Sequence edits in a minibinder against Crossiella aspartokinase

The target is aspartokinase from Crossiella, modeled with this sequence: MEQAVLHRIHSSHTHAKITITGQIHLAPLLREIANHQVPVHAITYRPDGWAAIVPRTAGPRLAAALQAARPHLGFTHLTLDSDIAEVAVTGSGLRSDPAIRPIFCEALTRIGVTLDFMSATGNRLAVLCPDHQAAPAIRALREALEIAVAGVLLTDDSSAYATVQADSKSG

The starting minibinder has this sequence: SSLQINPDLQKLLRRFIRKVKSEPSLSDEEKERRIQEVLEEFARRIEAGDEGAVEWFERVINS

Computed backbone of the complex, before any changes:
């Protein structure tokens, strides 16, 4: 039985989001991404559009390359947004503990953060949000996680090691 | 709903393409067809919201 251990909550400003709308030919898009030296950390697909998360410093180059390839990619509009932050909770057992992700999601949606770009691994839960929501998101997460796990303290960047006692029985 | 992919997708895609292009038993036409077929299947899995799409693609790369 695995229990989550929380280490810290922090933000970073190293990403940009490229959003493409219209009828997207995703296979040609994947091929185009492969031809560039720009890491693509996440992709979200919806029927009306596509978005990717890339390093902030590489965003303009990938955006320009996609614009140049527009005739065979099929999109009608492209935007590049560099005013975003990543807010993350780090620790261990985060994916296997069923209580942690619901708390994370509820705290963020309560303050109006959308979860379109949420990621989860065993040691990290993260979401992208507008820069101005980063501090409110960290506060909401700290409050929700401290309430859910009595006696656990979380810090922003100099985090103390912490243990979150999720329900150790599945229902 | 949205599908989110967290590994370095560009690195995975590049590794796949390089593996196919280095295959000595395939002609250039066969290499291109293989790349297109696999990327189309990957795209279909992403569009369908298959949360296992990246794992499927990694298995293709490693096979």
């Amino acid at each position: 039985m695995e229990q989550a251990v929380l280490h810290r909550i922090h933000s970073s400003h190293t990403h940009a989001k490229i959003t493409i709308t219209g009828q997207i030919h995703l296979a040609p898009l994947l091929r185009e991404i492969a031809n560039h030296q720009v890491p693509v950390h996440a992709i979200t697909y919806r029927p009306d559009g596509w978005a990717a998360i890339v390093p902030r410093t590489a965003g303009p180059r990938l955006a320009a390359a996609l614009q140049a390839a527009r005739p065979h990619l099929g999109f009608t509009h492209l935007t590049l947004d560099s005013d975003i932050a990543e807010v993350a909770v780090t620790g261990s057992g985060l994916r296997s503990d069923p209580a942690i992700r619901p708390i994370f999601c509820e705290a963020l949606t309560r303050i109006g953060v959308t979860l379109d770009f949420m990621s989860a691994t065993g040691n990290r839960l993260a979401v992208l949000c507008p820069d101005h929501q980063a501090a409110p998101a960290i506060r909401a997460l700290r409050e929700a996680l401290e309430i859910a796990v009595a006696g656990v303290l979380l810090t922003d960047d100099s985090s103390a090691y912490a243990t979150v006692q999720a329900d150790s029985k599945s229902g | 709903s949205s599908l989110q992919i967290n590994p370095d997708l560009q690195k995975l895609l590049r590794r796949f393409i390089r593996k196919v292009k280095s295959e000595p038993s395939l002609s250039d036409e066969e290499k291109e067809r293989r790349i297109q077929e696999v990327l189309e299947e990957f795209a279909r899995r992403i569009e369908a919201g298959d949360e296992g799409a990246v794992e499927w693609f990694e298995r293709v790369i490693n096979s």

All structures and effects on binding described here are computed estimates, and none has been tested experimentally.

As a result of p.Ser1Ala, p.Gln10Met and p.Glu32Lys in the starting binder, much predicted affinity is lost. Met10 cannot make the side-chain hydrogen bonds that Gln10 offers the backbone of target Ala34 and His36. Lys32 replaces a salt bridge to target Arg31 with a like charge. Either change could contribute, and the starting design remains the current lead.

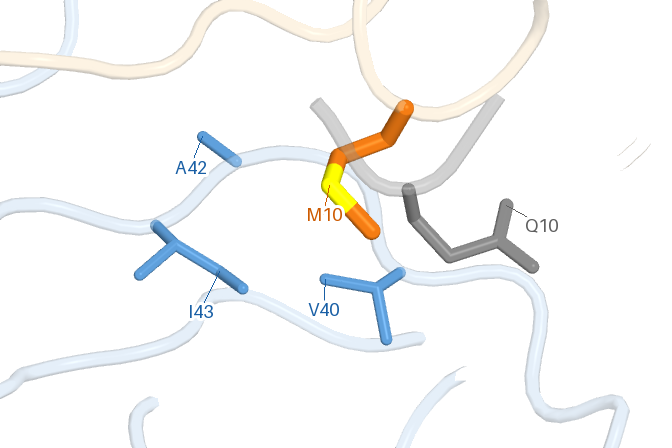
The p.Gln10Met site is overlaid near target Val40, Ala42 and Ile43, with the old side chain gray, the new one orange and target residues blue. In every panel, a dashed line is a polar contact in that particular model; a bond that most other predictions lack is treated as absent in the text.

Combining p.Asp8Asn and p.Lys21Arg yields a binder predicted to grip the target more firmly than the current lead. Asn8 gives up the loop's contacts with target Pro39 and Val40, and Arg21 keeps a positive charge near target Arg31, so neither site explains the gain directly. New hydrogen bonds from binder Gln10 to the backbone of target Ile33 and Val38 may help. This design becomes the current lead.

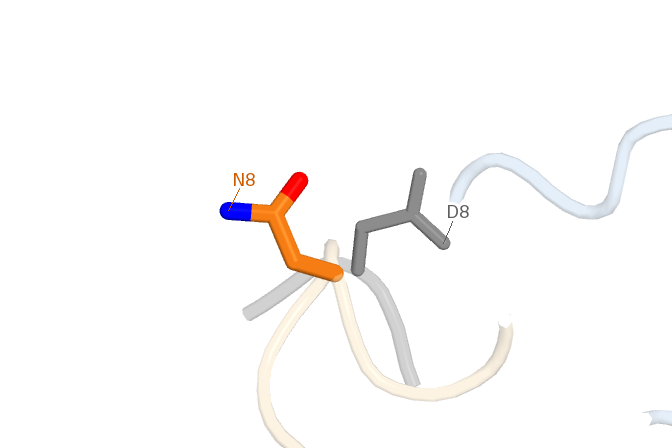
The p.Asp8Asn site is overlaid, with no target residue near enough to draw.

With p.Gln10His, p.Leu13Lys and p.Leu39Met in place, the binder is expected to bind far worse, and it cannot be placed reliably on the target. In the current lead, Leu13 of the first helix rests against target Leu30 and Ala34, a nonpolar patch that probably suits lysine poorly. Histidine may also fail to reproduce the hydrogen bonding of binder Gln10. The edits are dropped.

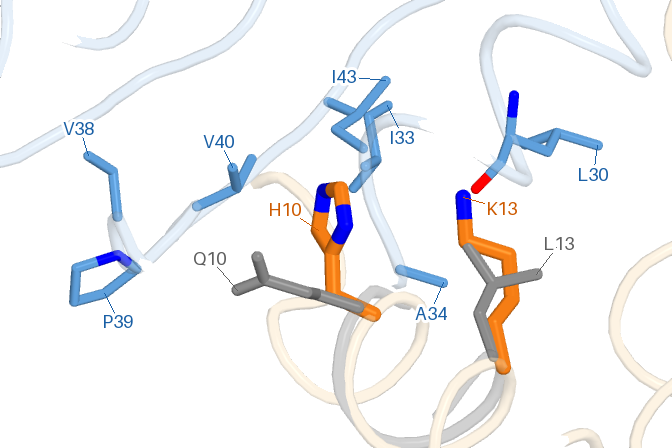
The edits p.Gln10His and p.Leu13Lys are laid onto the earlier pose beside target Leu30, Ile33, Ala34 and Val40.

Consider p.Pro7Leu, p.Arg14Thr and p.Glu47Ser. Relative to the current lead, predicted affinity is sharply lowered. Leu7 gains a backbone hydrogen bond with target His41, but the short Thr14 loses arginine's bonds to the backbone of target Ala34 and His36. Ser47 still meets target Tyr45 but no longer reaches target Leu26. The losses may outweigh the gain, and none of the edits is kept.

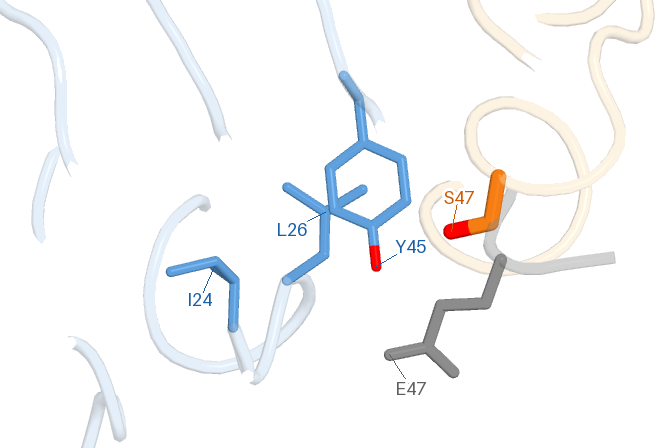
The p.Glu47Ser site is shown with target Ile24, Leu26 and Tyr45.

As far as predicted binding goes, the set p.Gln36Arg, p.Glu40Arg and p.Ile46Pro is strongly detrimental. No dependable complex emerges. Ile46 normally lies against target Leu26 and Tyr45, and proline, lacking a backbone amide hydrogen, may distort the binder's second helix there. The arginines also add positive charge to a helix facing target Arg31. The current lead stands.

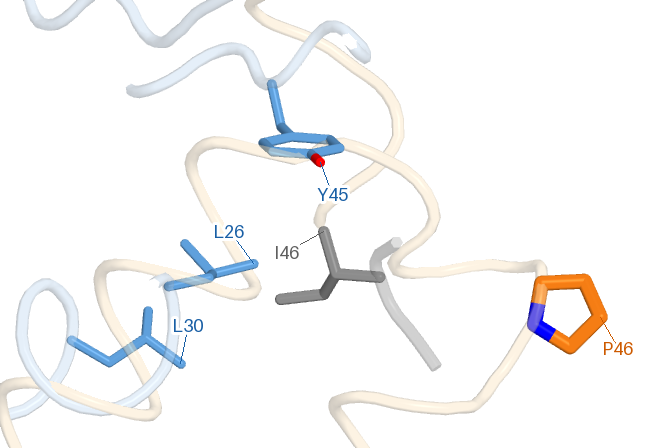
The edit p.Ile46Pro is laid onto the earlier pose beside target Leu26, Leu30 and Tyr45.

As a result of p.Leu3Val, p.Leu9Val and p.Arg14Gln, modeled affinity is lost. Val3 retains the backbone pairing with target Tyr45, and Val9 still contacts target Ile43. However, Gln14 loses the hydrogen bond to target His36, and binder Gln10 loses those to target Ile33 and Val40. A thinner polar network may explain the decline, and the design is set aside.

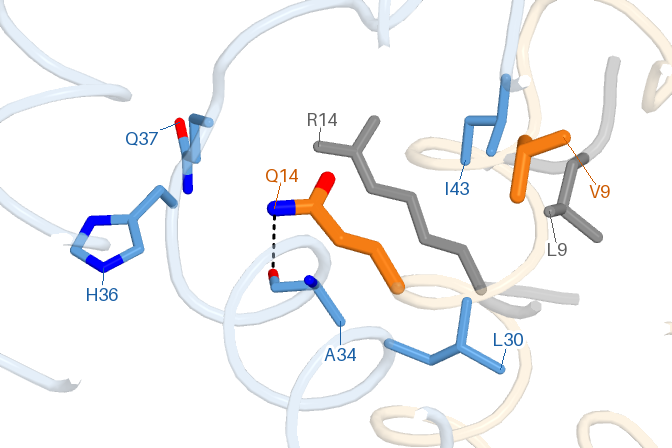
The p.Arg14Gln and p.Leu9Val sites appear with target Leu30, Ala34, His36, Gln37 and Ile43.

Introducing p.Gln4Glu, p.Ile17Gly and p.Glu40Asp yields a binder predicted to hold the target far less firmly, with its placement left uncertain. Gln4 hydrogen-bonds to the backbone of target Asp116, whereas glutamate has no side-chain donor and would bring negative charge near that acidic residue. Glycine could also loosen the binder's first helix. These edits are not retained.

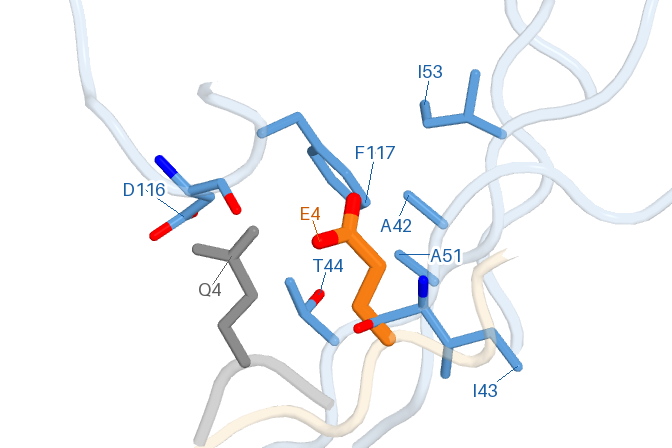
The edit p.Gln4Glu is laid onto the earlier pose near target Thr44, Asp116 and Phe117.

With p.Pro7Val and p.Gln10Gly in place, the binder is expected to bind about as well as the current lead. Val7, like proline, only grazes target Val40 to Ala42. Gly10 gives up glutamine's hydrogen bonds, while binder Leu9 gains a backbone bond with target Val40. The glutamine side chain thus seems dispensable here, although Val7 may be offsetting its loss. The current lead is unchanged.

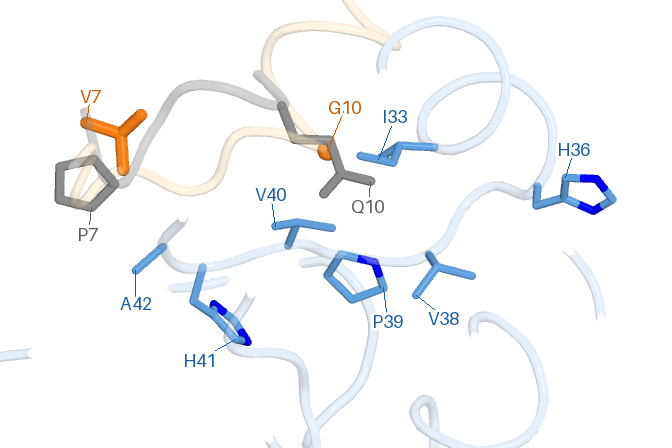
The p.Gln10Gly and p.Pro7Val sites appear with target Ile33, His36 and Val38 through Ala42.

Consider p.Gln10Ser with p.Phe42Met. Computed affinity falls far below that of the current lead. Ser10 hydrogen-bonds to target Val40 and Met42 still touches target Leu30, but the binder shifts and its Leu3 loses backbone pairing with target Tyr45. Since glycine is tolerated at position 10 alongside Val7, loss of the rigid Phe42 ring is a plausible cause, though it is not tested alone. Neither edit is kept.

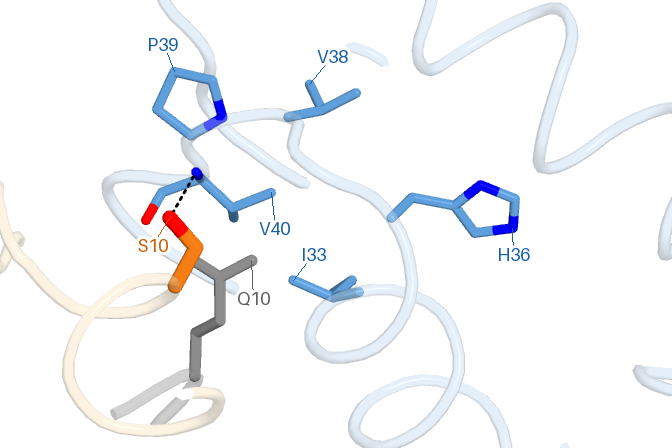
The p.Gln10Ser site is shown with target Ile33, His36, Val38, Pro39 and Val40.

For predicted binding, the combination of p.Leu13Met, p.Ile35Phe and p.Ile46Met is highly detrimental, leaving no trustworthy bound arrangement. In the current lead, Leu13 covers target Leu30 and Ala34, and Ile46 covers target Leu26 and Tyr45. All the replacements are hydrophobic, which suggests that side-chain shape matters as well, at the interface or within the binder. The design is discarded.

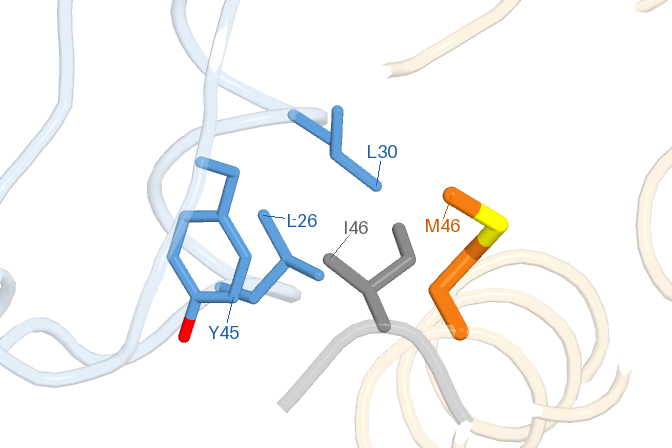
The p.Ile46Met site is shown with target Leu26, Leu30 and Tyr45.

As a result of p.Ser1Asn, p.Pro7Val and p.Asn8Asp, predicted affinity is gained. The restored Asp8 again rests on target Pro39 and hydrogen-bonds to the backbone of target Val40, which also pairs with the backbone of binder Leu9. Binder Leu13 regains target Ile33, although Gln10 loses some of its hydrogen bonds. Asn1 and Val7 make only glancing contact, so a better-seated loop may underlie the gain, with no single edit isolated. This design, which retains Arg21, becomes the current lead.

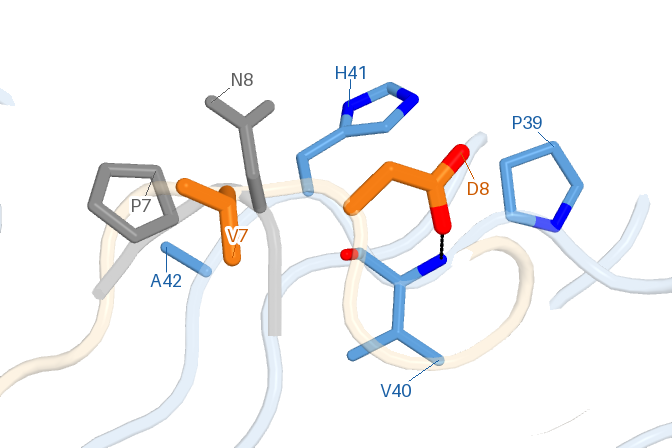
The p.Pro7Val and p.Asn8Asp sites appear with target Pro39, Val40, His41 and Ala42.

Pairing p.Glu32Ala with p.Ile46Leu yields a binder predicted to grip less firmly than the current lead. Alanine removes the salt bridge to target Arg31, and Leu46 touches target Leu26 but no longer Tyr45. Lost charge pairing and lost packing are both plausible causes, and neither edit is carried forward.

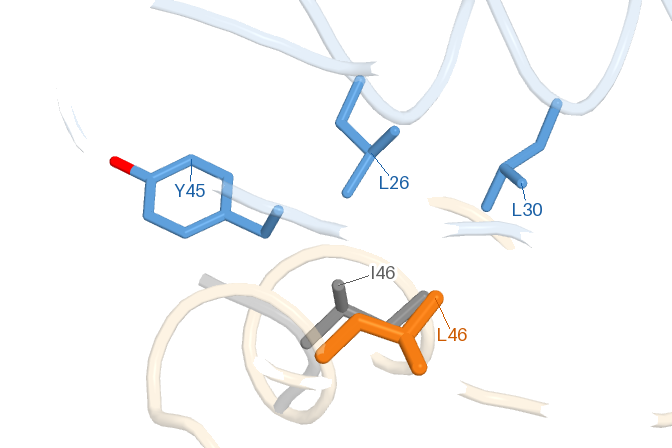
The p.Ile46Leu site is shown with target Leu26, Leu30 and Tyr45.

With p.Ile5Tyr and p.Glu47Leu in place, the binder is expected to bind much worse. Tyr5 preserves backbone pairing and packing with target Ile43, and Leu47 stays against target Leu26 and Tyr45. Binder Asp8 loses touch with target Pro39, but the contacts do not account for so large a decline. The current lead stands.

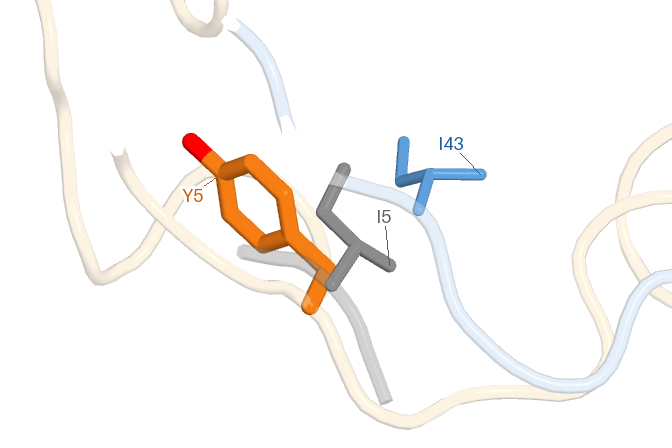
The p.Ile5Tyr site is shown with target Ile43.

Consider p.Leu3Ser and p.Arg21Met. Relative to the current lead, modeled affinity is greatly lowered. Ser3 keeps the backbone bond to target Tyr45, while binder Asp8 loses its bond to target Val40. Met21 removes a like charge near target Arg31, yet any benefit is outweighed. Serine may support the binder's short strand less well, or arginine may have a role the contacts do not reveal. Both edits are dropped.

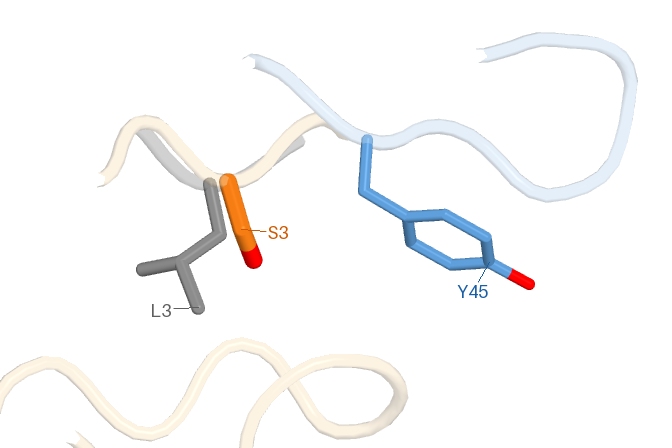
The p.Leu3Ser site is shown with target Tyr45.

As far as predicted binding goes, p.Leu3Gly with p.Leu13Ala is severely detrimental. Alanine is too small to cover target Leu30, Ile33 and Ala34 as leucine does. Gly3 still pairs with target Tyr45, but binder Ile5 no longer lies against target Ile43, perhaps because the strand is more flexible. The design is not kept.

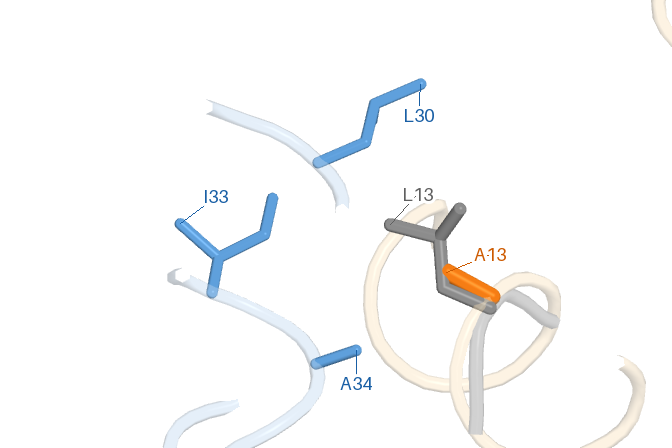
The p.Leu13Ala site is shown with target Leu30, Ile33 and Ala34.

As a result of p.Gln10Met, p.Arg21Asn and p.Gln36Asn, a large share of computed affinity is lost. Met10 lies against target Ile33, Ala34 and Val38 but lacks the hydrogen bond to target His36. Asn21 has no lasting target contact, and a new bond from Asn36 to target Arg31 apparently fails to compensate. The current lead is retained.

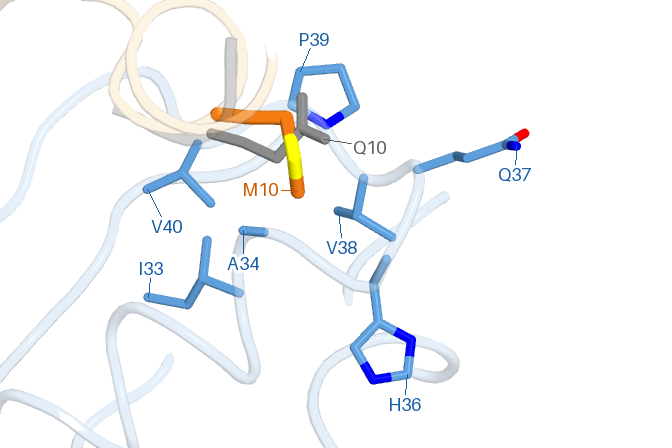
The p.Gln10Met site appears with target Ile33, Ala34 and His36 through Val40.

Combining p.Gln4His and p.Leu39Trp yields a binder predicted to grip far less firmly. His4 keeps target Phe117 but loses Thr44. Trp39 spreads over target Ala27, Leu30 and Arg31, while binder Asp8 and Leu9 lose their hydrogen bonds to target Val40. The bulky ring may win local contact at the expense of fit elsewhere. Neither edit is adopted.

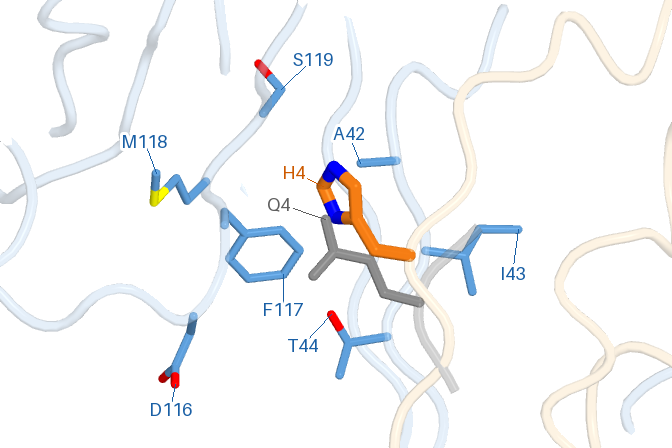
The p.Gln4His site appears with target Ala42 through Thr44 and Asp116 through Ser119.

With p.Leu3Phe, p.Val7Glu and p.Asp8Gln in place, binding is expected to be much worse. Phe3 maintains the backbone pairing with target Tyr45, but Gln8 disengages from target Pro39 and Val40, and binder Leu9 loses its contacts with target Val40 and Ile43. An unseated junction between loop and helix is a possible explanation. The current lead is unchanged.

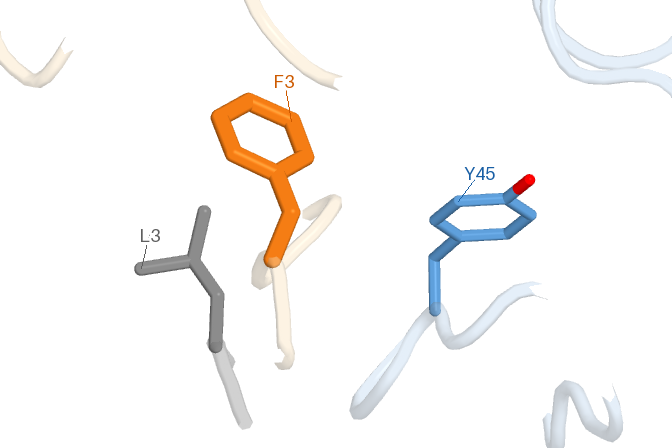
The p.Leu3Phe site is shown with target Tyr45.

Consider p.Leu9Phe, p.Arg21Tyr and p.Glu40Met. Predicted affinity is sharply lowered relative to the current lead. Phe9 reaches target Leu30 as well as Ile43 but loses the backbone bond with target Val40, and binder Ile5 loses its packing against target Ile43, which suggests crowding. Tyr21 makes no stable contact, and Met40 only brushes target Ala27. The edits are dropped.

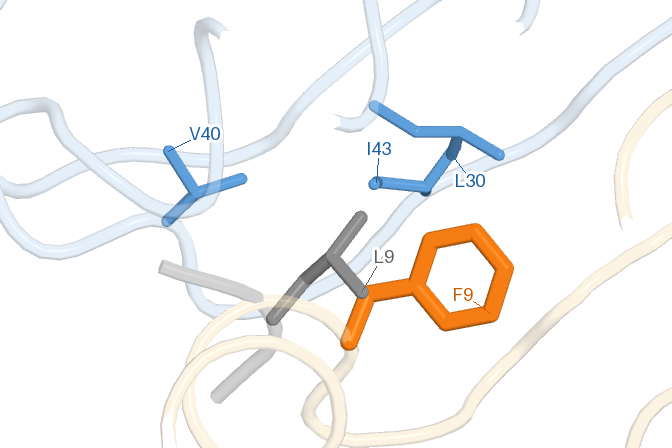
The p.Leu9Phe site is shown with target Leu30, Val40 and Ile43.

The best design overall differs from the start by p.Ser1Asn, p.Pro7Val and p.Lys21Arg. Its interface is modeled with confidence, and it is predicted to bind far better than the starting binder.

Its sequence is: NSLQINVDLQKLLRRFIRKVRSEPSLSDEEKERRIQEVLEEFARRIEAGDEGAVEWFERVINS

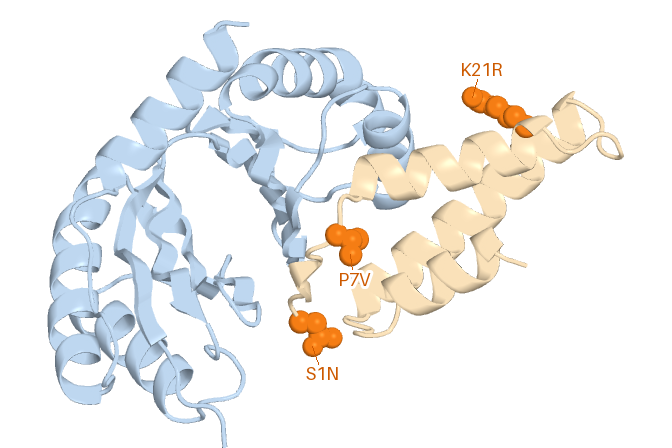
The final complex shows the target in pale blue and the binder in pale orange, with the side chains from p.Ser1Asn, p.Pro7Val and p.Lys21Arg as orange spheres.

Because every design combines edits, preferences at single positions are inferences. The predictions favor a short binder strand in which Leu3 and Ile5 pair with the backbone of target Tyr45 and Ile43, with a neutral Gln4 against target Thr44 and Phe117. They favor Val7 in the following loop, with Asp8 and Leu9 hydrogen-bonded to the backbone of target Val40. Binder Gln10 adds a bond to target His36, although glycine is tolerated there alongside Val7.

Against the target helix, the predictions favor closely fitted hydrophobic side chains: binder Leu13 on target Leu30, Ile33 and Ala34, binder Phe42 on target Leu30, and binder Ala43 and Ile46 around target Leu26, with binder Ile46 and Glu47 also reaching target Tyr45. Target Arg31 is best met by the binder's acidic Glu32, supported by Ile35 and Leu39. Binder Arg21 is present in both improved designs despite its like charge. The predictions disfavor designs that shrink or charge position 13, remove the acid at 32, put proline at 46 or glycine at 17, or add aromatic bulk at 3, 5, 9, 35 or 39, even where the larger side chain makes new contacts.